# Reading a two-loop site on a mycobacterial DivIVA domain

Some binding sites are greasy and some are charged. This one is both at once, in a small space. The target is a DivIVA domain-containing protein from Mycobacteriaceae, and the site is made of two loops. One carries Lys21, Pro23, Ile24, Gly25 and Gln26; the other carries Met66, Phe67, Gln68 and Arg69. A binder has to cover oily side chains while dealing with two positive charges close by, and a glycine that offers no side chain to hold.

Target sequence: MAKNRLHTITAADIRDATFGKPPIGQQGYRHEDVDNFLRMIAERLDAGQLVSPKEVHAITFRRPPMFQRGYNAVEVDEFLDRLALAAQQELTRRERDSH

The starting point is an 86-residue minibinder that meets the site with its second and third helices. On helix 2, Ala29 touches Met66, Ala32 and Tyr33 touch Phe67, Asp39 pairs with Lys21, and Glu43 reaches Ile24 and Arg69. On helix 3, Leu52 and Ala56 cover Ile24, Phe59 meets Gly25, Leu67 meets Phe67, and Lys70 lies along Met66.

Starting design: SSILEKYVKKVEELIEEYKDAISKELLDAMYAYIDSAKDSIEEVKEKGDPELEKLAIKFHRDGYELLVKKVEKEAKENGFDGKINN

Folding the sequences together gives this model.
């Protein structure tokens, strides 16, 4: 059973998310792009707004500038998959409750 | 690794010598190189894997060679010929 009966991911969860480094010699996602996207999502959750699963699935991130490693892309992708699932569950819940 | 530590020092010395003769973008890349190399030093020491050390050395050697070329190009374009350009 999910920790939050109405939501499985909160704004605090998003702000607390951390991601490791990619393997040596590889680049992940640009820190700024990931951080900006997650900040936007956290702000929407604080405002009580719905998060679109499609928007989460569609986001892409640039590679980091020269010699920066960025965030481990697999870890970011796994987090975004959980976020999209939670957003879909909330949409489904609201559709059920509207009847 | 003493080899990776040597590259950190080399890039630190390049920054000190050329910081006024290169773009902010290149200077930022040189600082990022140092951070990346320091991360590699810690990772190699932690894991103790000789193949990981070889990979890290190759990556940072290739990166250093690229940085040197970029620094020399920008410094020359800005009239800095390794010393003071008249």
């Amino acid at each position: 059973m999910a920790k939050n009966r109405l939501h499985t991911i909160t704004a605090a969860d998003i702000r607390d998310a951390t991601f490791g480094k990619p393997p040596i010699g590889q680049q992940g996602y640009r820190h700024e792009d990931v951080d900006n996207f997650l900040r936007m999502i956290a702000e929407r959750l604080d405002a009580g707004q719905l998060v679109s699963p499609k928007e989460v699935h569609a986001i892409t991130f640039r590679r980091p500038p020269m010699f920066q490693r960025g965030y481990n892309a697999v870890e970011v992708d796994e987090f975004l998959d959980r976020l999209a699932l939670a957003a879909q569950q909330e949409l489904t819940r609201r559709e059920r409750d509207s009847h | 690794s003493s080899i990776l530590e040597k590259y950190v020092k080399k890039v630190e010395e390049l920054i000190e010598e050329y910081k006024d003769a290169i773009s902010k973008e290149l200077l930022d890349a040189m600082y990022a190189y140092i951070d990346s190399a320091k991360d590699s030093i810690e990772e190699v020491k932690e894991k103790g894997d000789p193949e990981l050390e070889k990979l890290a050395i190759k990556f940072h050697r290739d990166g250093y060679e690229l940085l040197v070329k970029k620094v020399e190009k920008e410094a020359k374009e800005n009239g800095f010929d390794g010393k003071i350009n008249n």

The structures here, and every claim about binding, come out of a prediction model; nothing has been measured at the bench. Each mutant carries one swap and is compared with the current lead, which changes only when a mutant is predicted to beat it.

## Helix 2 against Phe67 and Arg69

Q: Would Tyr33 to Ser be a step backward for this binder?

A: Yes, predicted binding worsens by a wide margin, and the starting design remains the current lead. Tyr33 sits on helix 2 with its ring against the target's Phe67. With serine there, the model no longer settles on a clear way for the two proteins to dock. A likely reason is that serine is too small and polar to replace an aromatic ring beside another one.

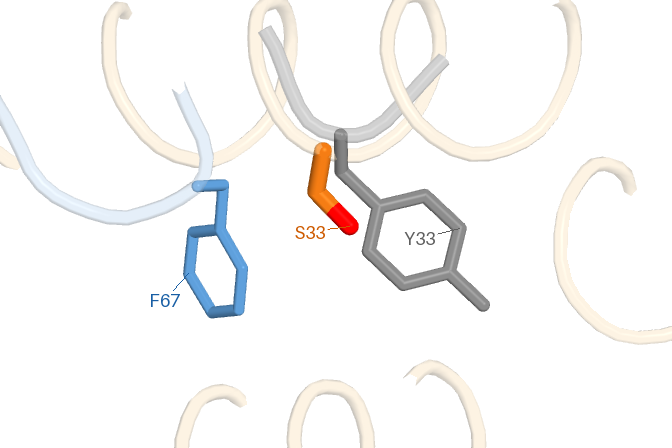
Tyr33 to Ser on the binder, beside the target's Phe67, with the old side chain in gray, the new one in orange and the target in blue. Dashes in these pictures mark polar contacts in a single prediction; the text goes by what most predictions agree on, which may be fewer bonds.

Q: Does Glu43 to Ser sacrifice binding strength?

A: Yes, the model expects strength to be sacrificed, so the lead is unchanged. Glu43, further along helix 2, does two jobs: it covers the target's Ile24 and forms a salt bridge with Arg69. Serine has no charge to offer that arginine, which probably accounts for much of the loss. The predicted docking becomes uncertain here too.

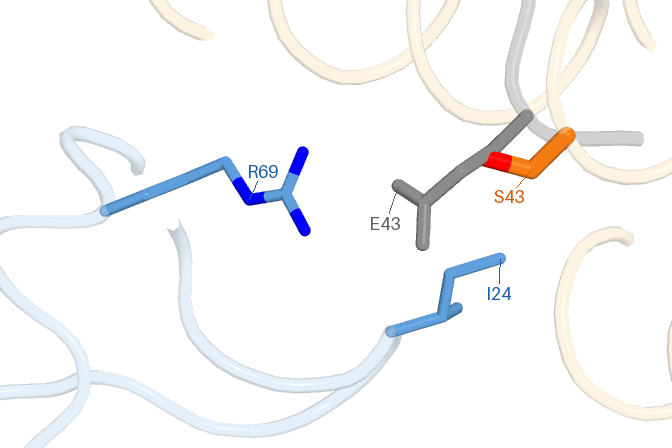
Glu43 to Ser on the binder, near the target's Ile24 and Arg69.

## Helix 3 against Ile24 and Phe67

Q: Evaluate Leu52 to Ala: better binder, worse binder, or equivalent?

A: Worse binder, by prediction, and the lead stands. Leu52 is on helix 3, where it rests against the target's Ile24. Alanine is still nonpolar but much smaller, so it presumably leaves part of that isoleucine uncovered. The model cannot place this mutant on the target with confidence.

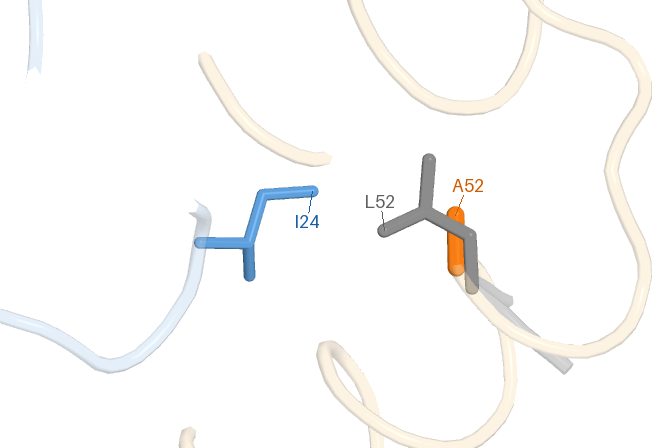
Leu52 to Ala on the binder, facing the target's Ile24.

Q: Is Leu67 to Phe a gain-of-affinity substitution?

A: No, it is predicted to reduce affinity, and severely. The lead does not change. The binder's Leu67, on helix 3, touches the target's Phe67. Pairing two aromatic rings sounds attractive, yet the mutant loses its well-defined docking. Phenylalanine is bulkier than leucine, and the space here may not accommodate it.

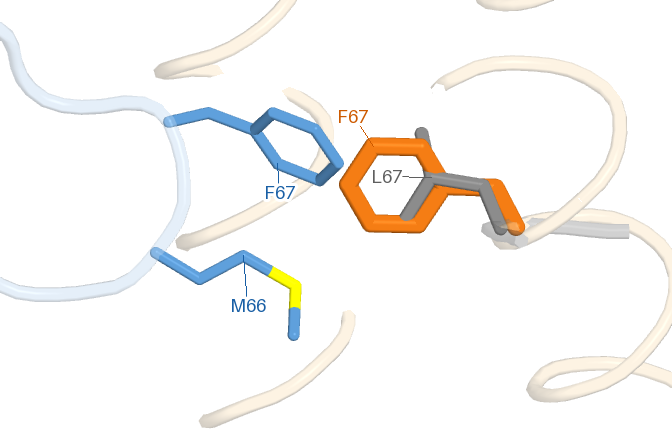
Leu67 to Phe on the binder, laid onto the earlier design's pose, with the target's Met66 and Phe67.

## Around Met66 and Phe67

Q: Would Ala32 to Val be a step backward for this binder?

A: Yes, binding is expected to worsen, and the mutant is set aside. Ala32 sits next to Tyr33 on helix 2 and also touches the target's Phe67. Valine adds only a little nonpolar bulk, but the docking is no longer clearly predicted. That suggests a tight fit, with little room for anything larger than alanine.

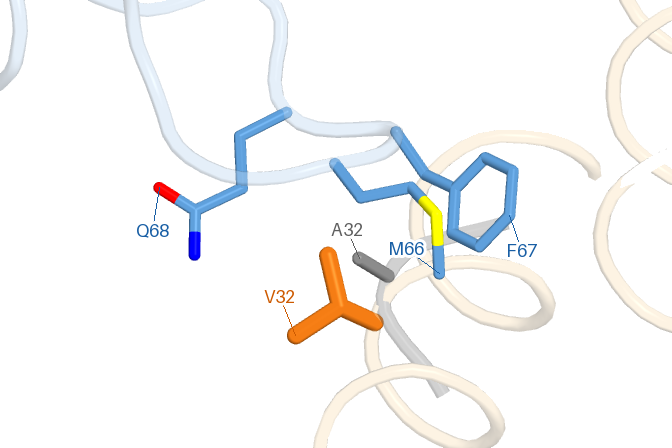
Ala32 to Val on the binder, near the target's Met66, Phe67 and Gln68.

Q: Does Leu66 to Tyr sacrifice binding strength?

A: No, strength is preserved in the prediction, but with no gain the lead keeps its leucine. Leu66, on helix 3, makes only marginal contact with the target's Met66. Tyrosine covers that methionine properly, while Ala29 and Lys70 both lose their own contact with it. The new contact may simply be offset by the two that disappear.

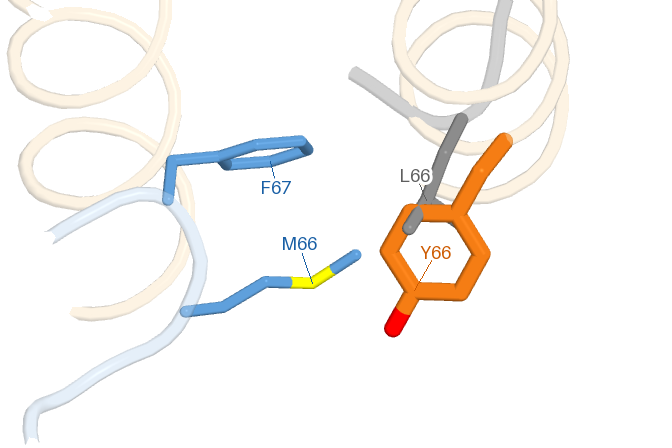
Leu66 to Tyr on the binder, by the target's Met66 and Phe67.

Q: Evaluate Leu66 to Ile: better binder, worse binder, or equivalent?

A: Equivalent, as far as the model can tell, and the lead stays put. Isoleucine makes no lasting contact with the target, where leucine made only a marginal one. Little was at stake, so little changes. The two side chains are also alike in size and greasiness.

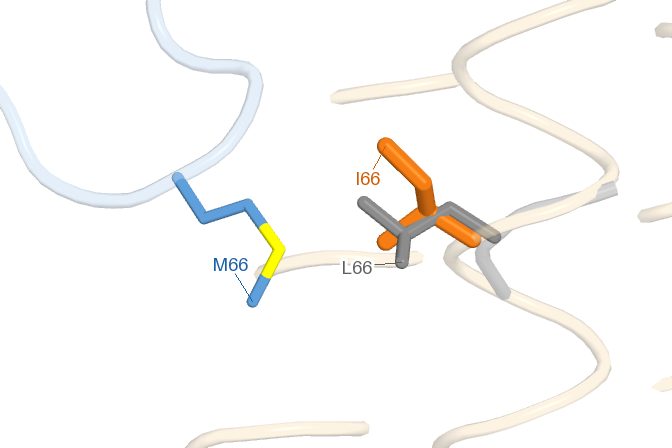
Leu66 to Ile on the binder, near the target's Met66.

## Lys21 and the edge of Ile24

Q: Is Asp39 to Thr a gain-of-affinity substitution?

A: No, it reduces predicted affinity by a large amount, and the lead is kept. Asp39, on helix 2, lies against the target's Lys21 and forms a salt bridge with it. Threonine is similar in size but carries no charge, so it cannot answer the lysine. Losing that pairing is the probable reason the docking becomes unclear.

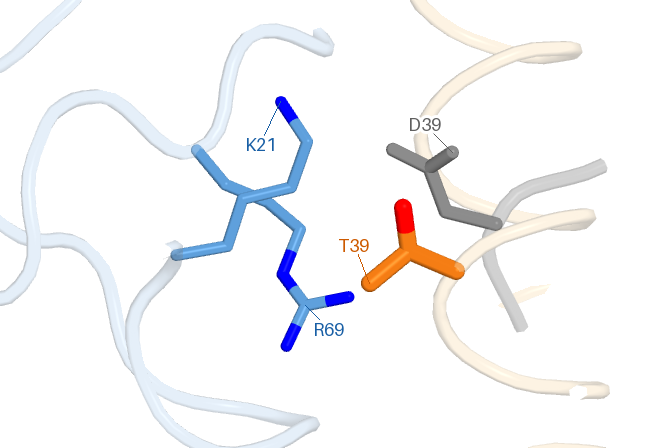
Asp39 to Thr on the binder, with the target's Lys21 and Arg69.

Q: Would Leu55 to Glu be a step backward for this binder?

A: No, the prediction is more like standing still, and the lead goes on unchanged. Leu55, on helix 3, only grazes the target's Ile24, and glutamate keeps no steady contact at all. Asp39 also loses its packing against Lys21. The contacts alone don't explain why that second loss appears to cost nothing.

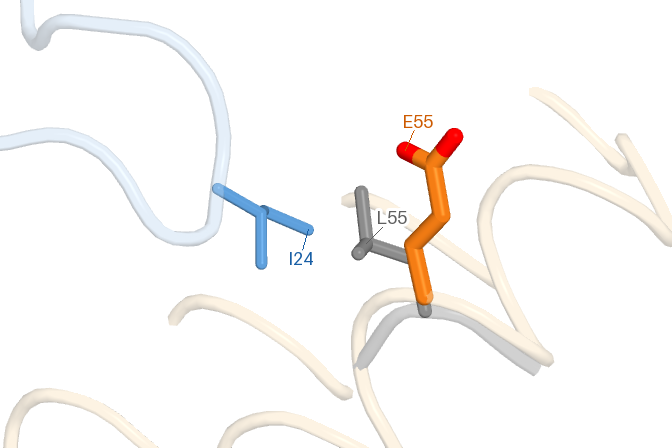
Leu55 to Glu on the binder, near the target's Ile24.

Q: Does Asp39 to Glu sacrifice binding strength?

A: No, strength is predicted to improve, and this mutant becomes the current lead. Glutamate keeps the contact and salt bridge with the target's Lys21 and adds a second salt bridge, to Arg69. It has the same negative charge as aspartate on a longer side chain, which plausibly lets it serve both positive residues.

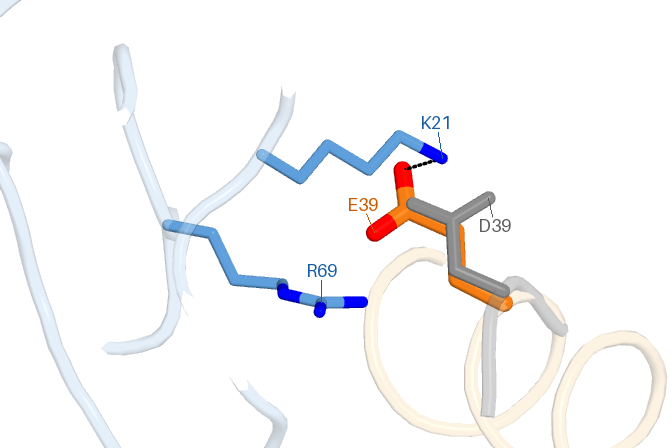
Asp39 to Glu on the binder, with the target's Lys21 and Arg69.

## Helix 3 over Ile24 and Gly25

Q: Evaluate Ala56 to Phe: better binder, worse binder, or equivalent?

A: Worse binder, by a wide predicted margin, so the lead with Glu39 is retained. Ala56 sits on helix 3 against the target's Ile24. Phenylalanine is greasy enough for an isoleucine but far larger than alanine, and it probably cannot fit between the two proteins. No dependable docking is predicted.

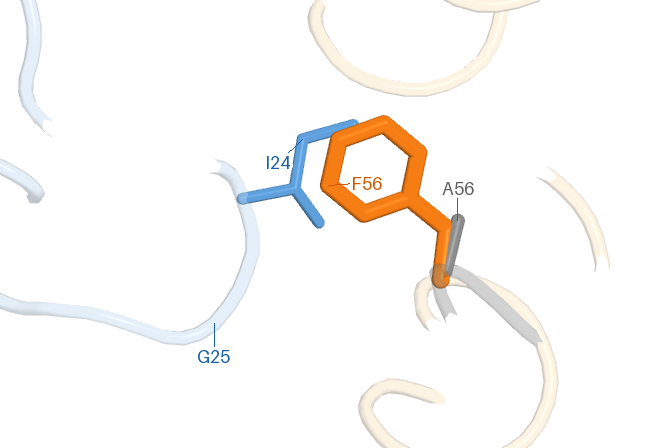
Ala56 to Phe on the binder, laid onto the earlier design's pose, with the target's Ile24 and Gly25.

Q: Is Phe59 to Lys a gain-of-affinity substitution?

A: No, the model has it reducing affinity heavily, and the lead is untouched. Phe59, on helix 3, rests against the target's Gly25. Lysine brings a positive charge to a site that already holds Lys21 and Arg69, and that is a reasonable suspect for the failure. The docking is again poorly defined.

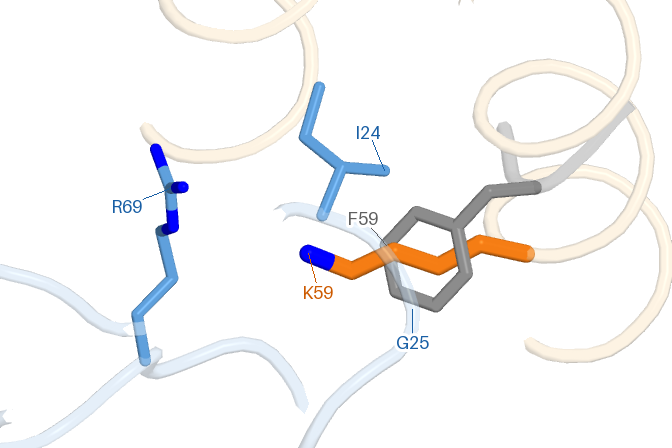
Phe59 to Lys on the binder, with the target's Ile24, Gly25 and Arg69.

Q: Would Phe59 to Thr be a step backward for this binder?

A: No, a step forward in the prediction, and the lead now carries Thr59 as well as Glu39. Threonine still touches the target's Gly25, just as phenylalanine did. The listed contact is the same, so it doesn't explain the gain. One possibility is that a small, uncharged side chain suits a glycine better than a large ring.

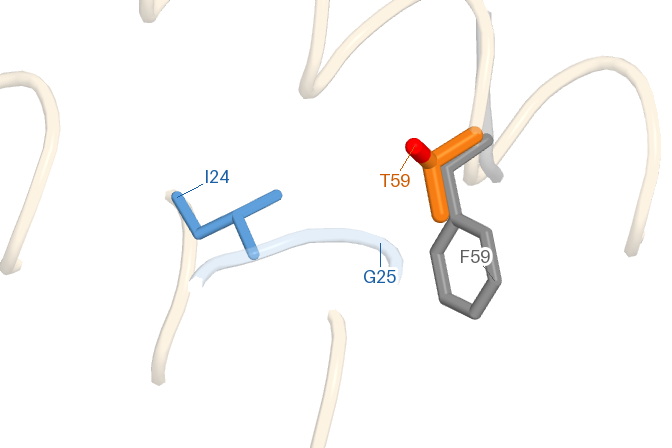
Phe59 to Thr on the binder, beside the target's Ile24 and Gly25.

## Along helix 2, from Tyr33 to Glu43

Q: Does Glu43 to Lys sacrifice binding strength?

A: Yes, a great deal of strength is predicted to be sacrificed, and the lead holds. Glu43 still covers the target's Ile24 and pairs with Arg69. Lysine reverses the charge, so attraction to that arginine should become repulsion. As with serine at this position, the model finds no docking it can trust.

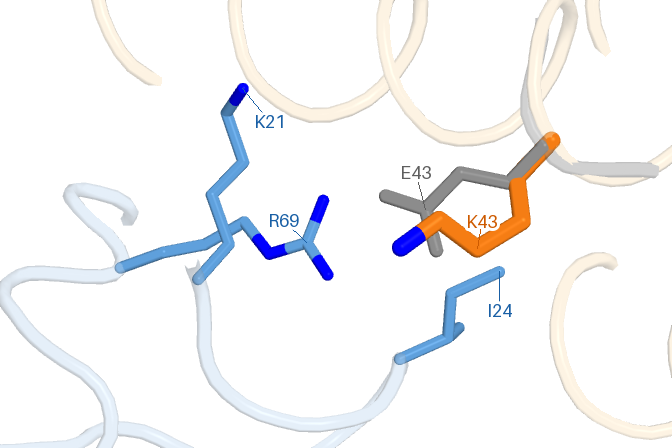
Glu43 to Lys on the binder, laid onto the earlier design's pose, with the target's Lys21, Ile24 and Arg69.

Q: Evaluate Tyr33 to Val: better binder, worse binder, or equivalent?

A: Worse binder, and the predicted drop is large, so the lead keeps its tyrosine. Valine is nonpolar, unlike the serine tried earlier, but it fails against the target's Phe67 all the same. Greasiness alone seems not to be enough here; what both replacements lack is an aromatic ring.

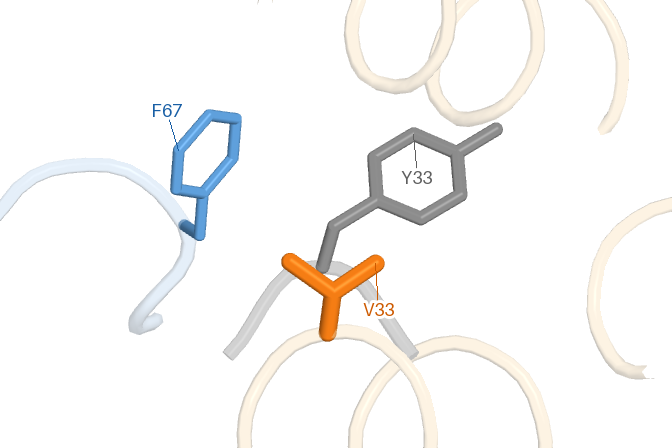
Tyr33 to Val on the binder, facing the target's Phe67.

Q: Is Ser36 to Tyr a gain-of-affinity substitution?

A: Yes, affinity is predicted to improve by a large margin, and Tyr36 joins Glu39 and Thr59 in the lead. Ser36, on helix 2, barely meets the target's Phe67 and Arg69. Tyrosine lies firmly against both, and its side chain hydrogen-bonds to the backbone of Gly25. A large side chain that is both aromatic and polar seems well suited to this mixed spot.

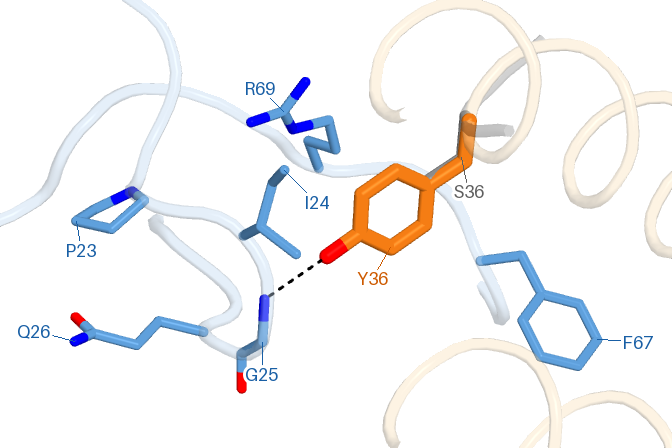
Ser36 to Tyr on the binder, among the target's Pro23, Ile24, Gly25, Gln26, Phe67 and Arg69.

Q: Would Ser40 to Met be a step backward for this binder?

A: Yes, predicted binding worsens greatly, and the lead stays with Ser40. On helix 2, Ser40 has only slight contact with the target's Ile24. Methionine covers it, and Leu55 begins to touch it too, but Thr59 loses Gly25. One lost contact against two gained hardly explains so large a drop, so the cause remains open.

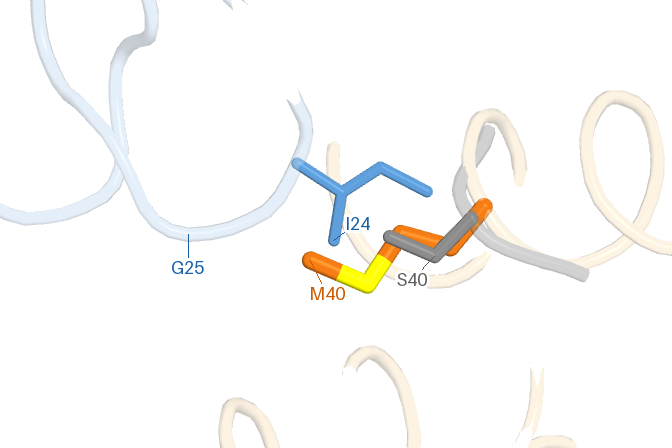
Ser40 to Met on the binder, near the target's Ile24 and Gly25.

Q: Does Tyr33 to Phe sacrifice binding strength?

A: No, strength is preserved in the model, and with nothing gained the lead keeps Tyr33. Phenylalanine holds the same contact with the target's Phe67. The two side chains differ only by a hydroxyl group, which therefore seems to matter little here, while the ring they share appears to matter a lot.

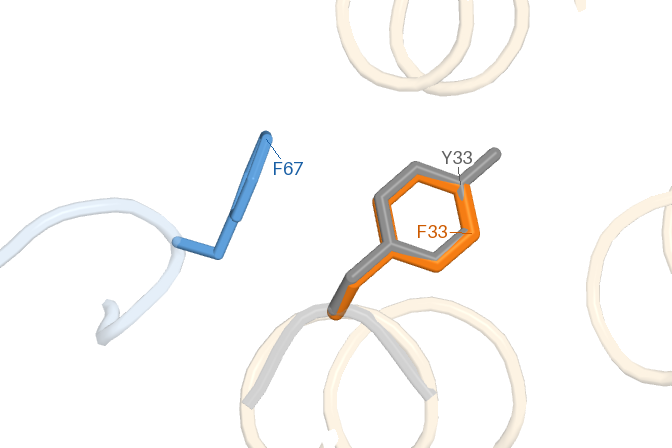
Tyr33 to Phe on the binder, against the target's Phe67.

## What this target wants from a binder

The best design overall is the lead that carries Glu39, Thr59 and Tyr36, and it is predicted to bind far better than the starting design.

Final design: SSILEKYVKKVEELIEEYKDAISKELLDAMYAYIDYAKESIEEVKEKGDPELEKLAIKTHRDGYELLVKKVEKEAKENGFDGKINN

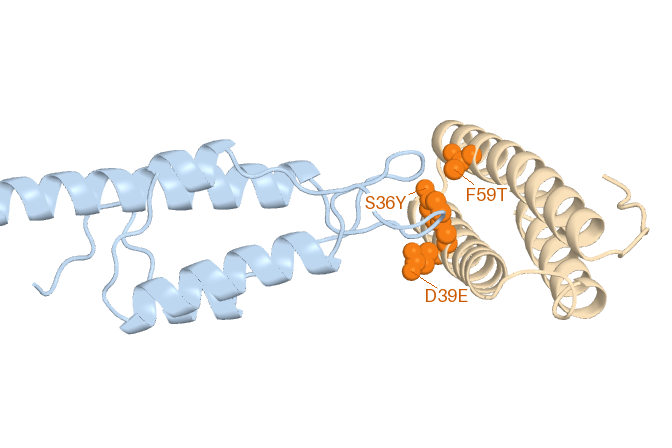
The whole final complex, with the target in pale blue, the binder in pale orange and the changed side chains as orange spheres.

The predictions favor a binder that answers each part of the site in kind. Against the target's Phe67, position 33 wants an aromatic ring: tyrosine and phenylalanine do equally well, while serine and valine fail. Position 36 favors tyrosine over serine, since it reaches Phe67, Arg69 and the backbone of Gly25 together.

The positive residues call for negative partners. At position 39 glutamate is favored over aspartate, and uncharged threonine does badly. Position 43 also wants its glutamate: serine weakens predicted binding, and lysine does so more severely.

On the greasy side, size matters as much as character. Position 52 favors leucine over alanine at Ile24, and position 67 favors leucine over phenylalanine. Positions 32 and 56 favor alanine, with valine and phenylalanine, respectively, faring worse. Position 59, at Gly25, favors threonine over phenylalanine and rejects lysine, though whether size or polarity decides it is unclear.

Positions 55 and 66 look tolerant of the few swaps tried. Position 40 is a caution: methionine gains contact with Ile24 and still does much worse than serine. The things to avoid, then, are positive charge at positions 43 and 59, extra bulk where the fit is close, and the assumption that more contact always means a better binder.